Our target is ferritin from Archaea.

Target sequence: MSTQKTVRQSADTVEENELRLEQEKAEQIVDALNTELANSYVLYHQLKKHHWVVEGAEFLPLHEFLEEAYEHVEEGADVIAERAQALGGVPVSGPTNQERRATVEFEGEDVYDVRTMFQNDLEMYGDIIESMRDSIELAENLGDYATVEILREILVTLEDDAHHFEHYLEDDTLVLEEATK

Starting minibinder: DPELERFLERLRERARRRGKRLVNLLLSDEEAEEIARIARRLKRRKDKNVMFYATRFHGTDTYRLFVRYDGIRYPVTINERAYELLERVRQE

A model of the two together, with the target as the first chain:
Amino acid sequence: MSTQKTVRQSADTVEENELRLEQEKAEQIVDALNTELANSYVLYHQLKKHHWVVEGAEFLPLHEFLEEAYEHVEEGADVIAERAQALGGVPVSGPTNQERRATVEFEGEDVYDVRTMFQNDLEMYGDIIESMRDSIELAENLGDYATVEILREILVTLEDDAHHFEHYLEDDTLVLEEATK
Amino acid sequence: DPELERFLERLRERARRRGKRLVNLLLSDEEAEEIARIARRLKRRKDKNVMFYATRFHGTDTYRLFVRYDGIRYPVTINERAYELLERVRQE
């Protein structure tokens, strides 16, 4: 008995919360938050890979932009996780578990040219933005206005960063996508 | 649940053939009736490994169904009739 680890709360459970959101509603919200948390970590890792491997004449500005982007994503993920916990849930954790629960797919380990990297990132941003809007609508329908506010703030940042990816892609000379050769 | 698993697999295959993400796939009337029957059966058995819930987008006629099964959330698009059908199942 003294060597057995005690489990305080099993993963995938939602306990009663002191914030007085009904437990059935909290279960739905936590499910949505864990999806957004998982999506955030898939995006974080893809941006970080691109930050590691980007090369070319515009290396330094792209390198710095990708860092800012994944820092924004990580900060949002932390807020999402803390909200899930506050509602009585268990934030999804671990790379395998997060990848399984995400609705977006990591691009894989191959290194692409810069334009392809940014196209993949913008597509993932778009998919996450759609998922985030679904989660906002769910929270609003269930009367969880604090979660609505949290997710709206994160959504603003995601849309702003996605717009920067779009701008880079509109530049025909972004180009120097051949510079990684 | 084998019936639910086969249903989800058919949806994923249809989405792939259409070049769509599953979330953007609109369920047919037949598919909506099938998933409602599955949802009703699993709710009566009190199966904790599955959850069904739906959302209406504010100010629109756009609806989403979420099927959470074995820890994975499967979003799809539904119409108003399917939404009402699934809400009745949820409230039973």

All the structures and binding outcomes here are computed predictions rather than measurements.

## Trial 1: R56P

We begin with R56P, in the binder's first strand, and it ranks better than the start. The starting design has no reliable placement on ferritin, whereas this one settles with Pro56 against the target's Asn141. Removing a long, charged side chain may help, but we have no earlier contacts to compare. This becomes the running best.

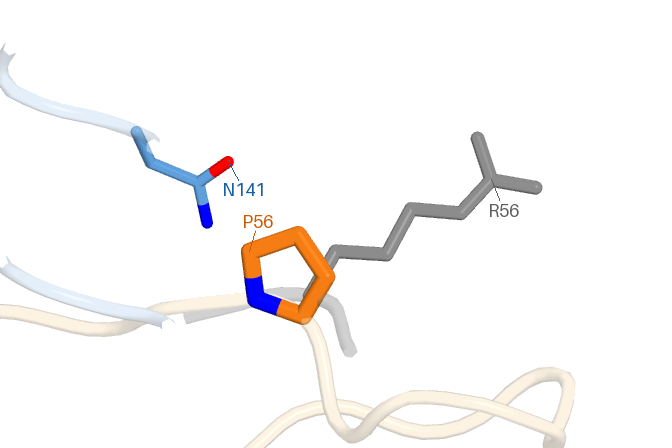
R56P beside target Asn141, with the old side chain gray, the new one orange and target residues blue. Dashes in these pictures mark polar contacts in a single prediction; the description keeps to bonds found in a majority of the models.

## Trial 2: F66L and R73K

Next come F66L and R73K, in the second and third strands, and together they rank far worse. In the running best, Phe66 only grazes target Asp134, while Arg73 lies against target Asp31, Ala32 and Thr35, forming a salt bridge with the aspartate. Both changes look conservative, yet the variant cannot be placed reliably. Either could be responsible.

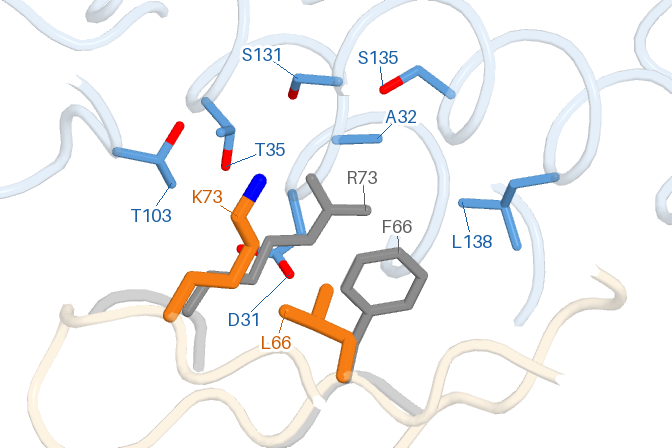
F66L and R73K overlaid on the earlier pose, near target Asp31, Ala32, Thr35 and Leu138.

## Trial 3: Y53A and R73E

Y53A with R73E gives a far poorer predicted binder. The first strand's Tyr53 normally touches target Gln28, Asp31 and Leu138 and hydrogen-bonds to Asp31. Alanine removes both ring and hydroxyl, while glutamate at binder position 73 would bring negative charge toward that same aspartate. Each could explain why no clear pose emerges.

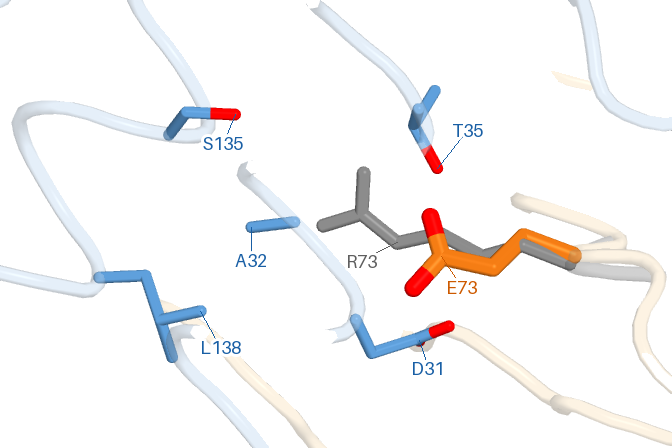
R73E overlaid on the earlier pose, near target Asp31, Ala32 and Thr35.

## Trial 4: R68P

The predicted effect of R68P is strongly negative. From the second strand, Arg68 forms salt bridges with target Asp12 and Asp31, despite sitting near the target's positive Arg101. Proline offers no charge and also tends to disrupt strands, so the now uncertain docking could reflect either problem.

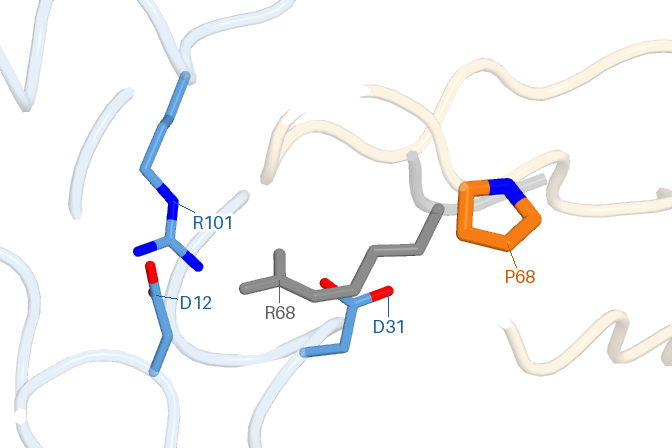
R68P overlaid on the earlier pose, with target Asp12, Asp31 and Arg101.

## Trial 5: R68Y and R73V

Now take R68Y with R73V, which ranks far worse and has no dependable pose. Tyrosine and valine both suit strands, but neither can replace the arginines' salt bridges to target Asp31. Lost charge pairing is a plausible cause, though we cannot separate the two changes.

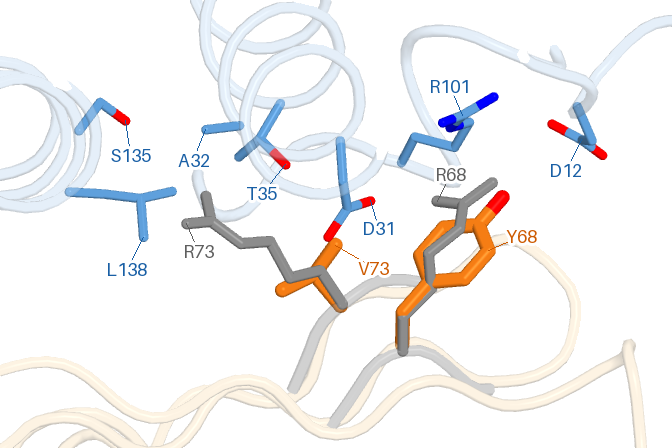
R68Y and R73V overlaid on the earlier pose, near target Asp12, Asp31, Thr35 and Arg101.

## Trial 6: R64W and R90P

With R64W and R90P, the design ranks far worse. The binder's Arg64, in the second strand, pairs with target Asp134, and its Arg90, in the third helix, with target Glu24. Both charges disappear, and proline may also distort the helix. The prediction no longer settles on an interface.

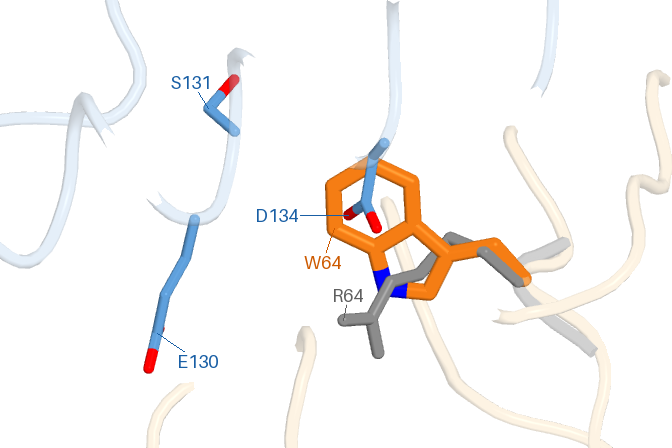
R64W overlaid on the earlier pose, with target Glu130, Ser131 and Asp134.

## Trial 7: R21L

R21L, in a binder loop, makes a poorer predicted binder. Arg21 forms salt bridges with target Asp127 and Glu130, whereas the leucine variant has no trustworthy placement. A hydrophobic side chain probably offers this acidic patch too little.

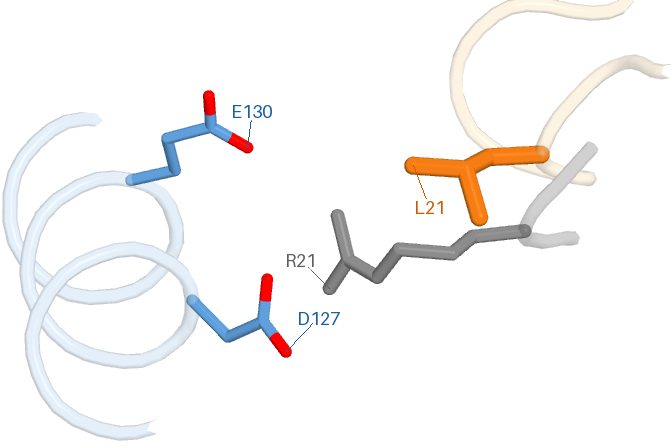
R21L with target Asp127 and Glu130.

## Trial 8: R21K and V23R

In the same loop, R21K with V23R has a positive predicted effect. Lys21 keeps the salt bridge to target Asp127 and exchanges Glu130 for Glu123. Where Val23 only brushed target Asp134, Arg23 forms a salt bridge with it and rests against Glu130. Elsewhere, binder Phe66 settles onto target Asp134, and binder Arg73 switches its salt bridge from target Asp31 to Glu36.

Extra positive charge plausibly suits this patch, although neither change is tested alone. Both join Pro56 in the running best.

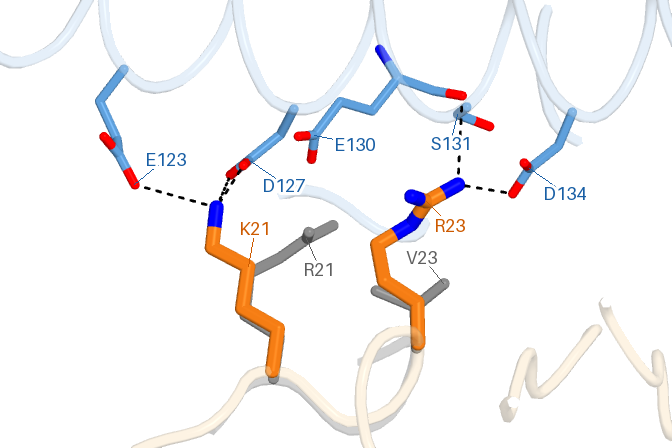
R21K and V23R with target Glu123, Asp127, Glu130 and Asp134.

## Trial 9: P56Y and R73L

Combining P56Y and R73L gives a far better predicted binder. Tyr56 loses proline's packing against target Asn141 but keeps the backbone hydrogen bond. Leu73 gives up arginine's contacts with target Ala32, Thr35 and Glu36, and meets Thr103 instead.

Other contacts shift too. Binder Met51 gains target Gln28, and binder Thr55 moves from target Leu138 and Asn141 to Glu137. Binder Arg68 loses its salt bridge to target Asp12 and gains a hydrogen bond to Thr35. The sheet may simply sit better, and we cannot credit either change alone. We carry both forward.

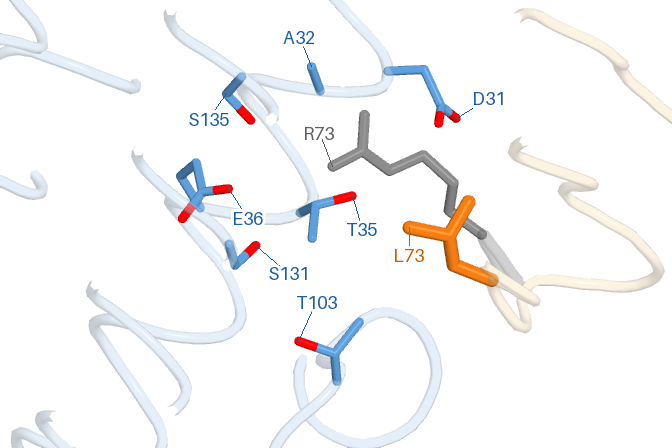
R73L with target Ala32, Thr35, Glu36 and Thr103.

## Trial 10: Y53N and Y56K

Y53N plus Y56K ranks far worse, leaving the pose unresolved. Asparagine can hydrogen-bond, but lacks the reach and broad ring that Tyr53 lays across target Gln28, Asp31 and Leu138. Binder position 56 holds target Asn141 through a backbone bond, which lysine could in principle preserve. That points toward Y53N without isolating it.

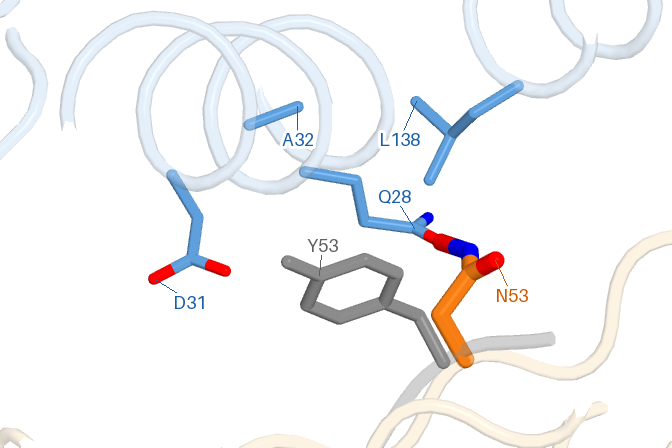
Y53N with target Gln28, Asp31, Ala32 and Leu138.

## Trial 11: R68N

On its own, R68N has a strongly negative predicted effect. Arg68 forms a salt bridge with target Asp31 and hydrogen bonds with Thr35 and the backbone of Arg101. Short, neutral asparagine probably cannot span these partners, and no convincing interface remains.

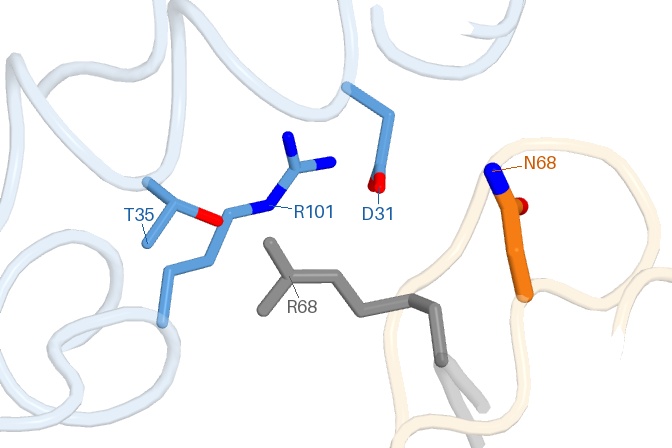
R68N with target Asp31, Thr35 and Arg101.

## Trial 12: F57N

F57N, in the first strand, ranks worse. Phe57 lies against target Asp134 and Glu137; Asn57 hydrogen-bonds to the former and still touches the latter. Binder Arg64 gains a salt bridge to target Glu130, but binder Arg23 loses its own, and binder Met51 leaves target Gln28. Even beside charged residues, a ring's packing may be worth more than a new hydrogen bond.

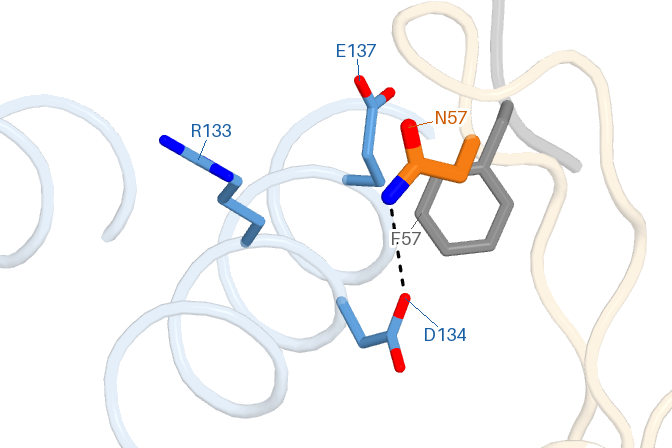
F57N with target Arg133, Asp134 and Glu137.

## Trial 13: K21N and R68Y

Pair K21N with R68Y and we get a far poorer predicted binder, with no reliable docking. The changes remove Lys21's salt bridge to target Asp127 and Arg68's to target Asp31. Their shares are unknown, but the result fits the earlier single changes that removed either charge.

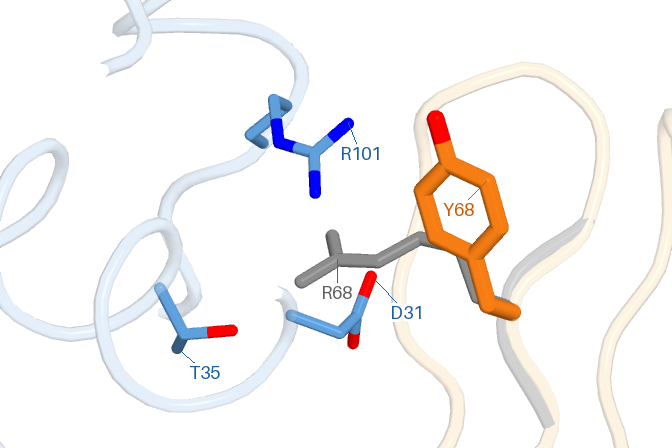
R68Y overlaid on the earlier pose, with target Asp31, Thr35 and Arg101.

## Trial 14: G71L

The loop change G71L ranks far worse. Gly71 scarcely reaches target Arg100 and Arg101, while Leu71 contacts target Asp12 and Arg101 and adds a backbone hydrogen bond to the latter. These local gains do not explain the result. The loop may need glycine's flexibility, or the binder may be nudged aside, since its Met51 loses target Gln28 and Asp31.

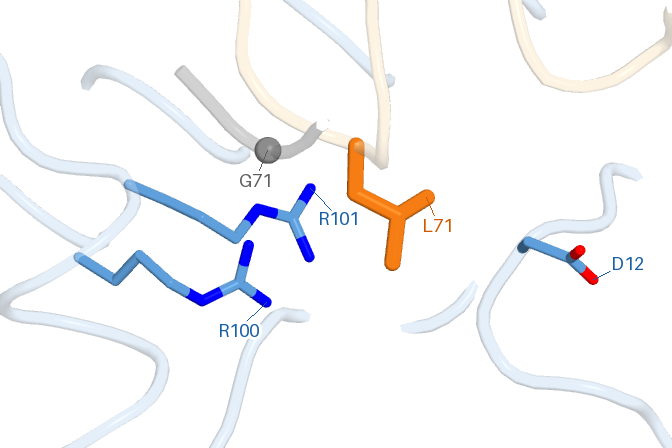
G71L with target Asp12, Arg100 and Arg101.

## Trial 15: L73F

For L73F, the predicted effect is strongly negative. Leu73 fits against target Thr103, but with phenylalanine the binder's placement becomes uncertain. Both are hydrophobic, so the larger, rigid ring is probably a poor match in shape.

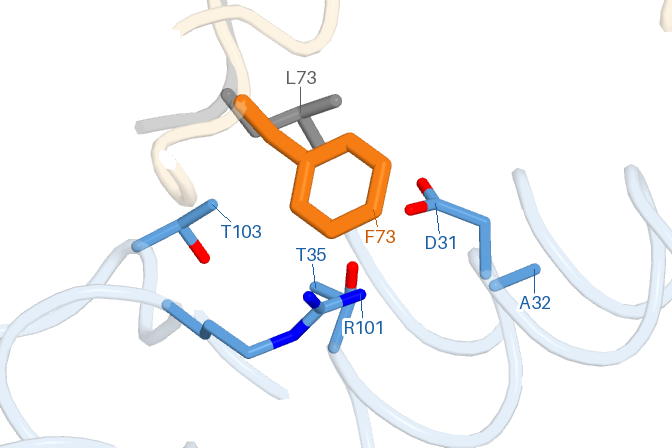
L73F overlaid on the earlier pose, near target Thr35, Arg101 and Thr103.

## What this target wants

The overall best is the design from trial 9. It carries R21K, V23R, R56Y and R73L relative to the start, ranks far better, and has a confidently predicted interface.

Its sequence: DPELERFLERLRERARRRGKKLRNLLLSDEEAEEIARIARRLKRRKDKNVMFYATYFHGTDTYRLFVRYDGILYPVTINERAYELLERVRQE

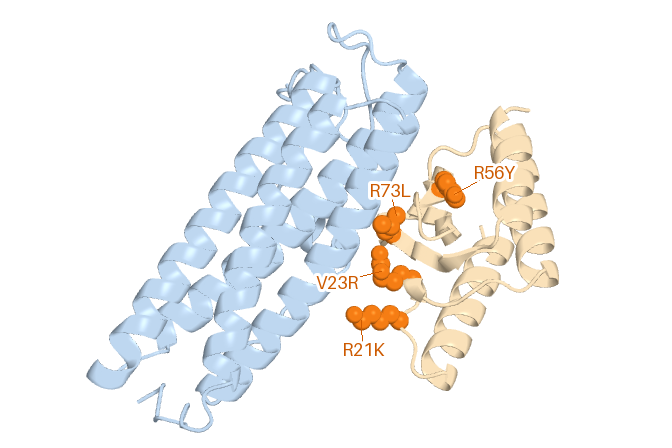
The whole complex, with ferritin pale blue, the binder pale orange and side chains that differ from the start as orange spheres.

The predictions favor positive side chains facing ferritin's acidic helices. On the binder, Lys21 pairs with target Asp127, Arg23 with target Glu130 and Asp134, Arg64 with target Asp134, and Arg90 with target Glu24. Binder Arg68, facing target Asp31, has the strongest support, since every variant replacing it ranks far worse. The charges reverse where binder Asp70 meets target Arg100.

They also favor well-fitted packing from the binder's sheet: Met51 and Tyr53 over target Gln28 and Asp31, aromatic Phe57 and Phe66 against target Asp134, and a medium-sized hydrophobic Leu73 at target Thr103. Binder Tyr56 adds a backbone hydrogen bond to target Asn141. Several of these preferences rest only on modelled contacts or paired changes.

On the binder, the predictions argue against neutralizing positions 21 or 68, dropping the rings at 53 or 57, and adding bulk at 71 or 73, even where a change creates new contacts.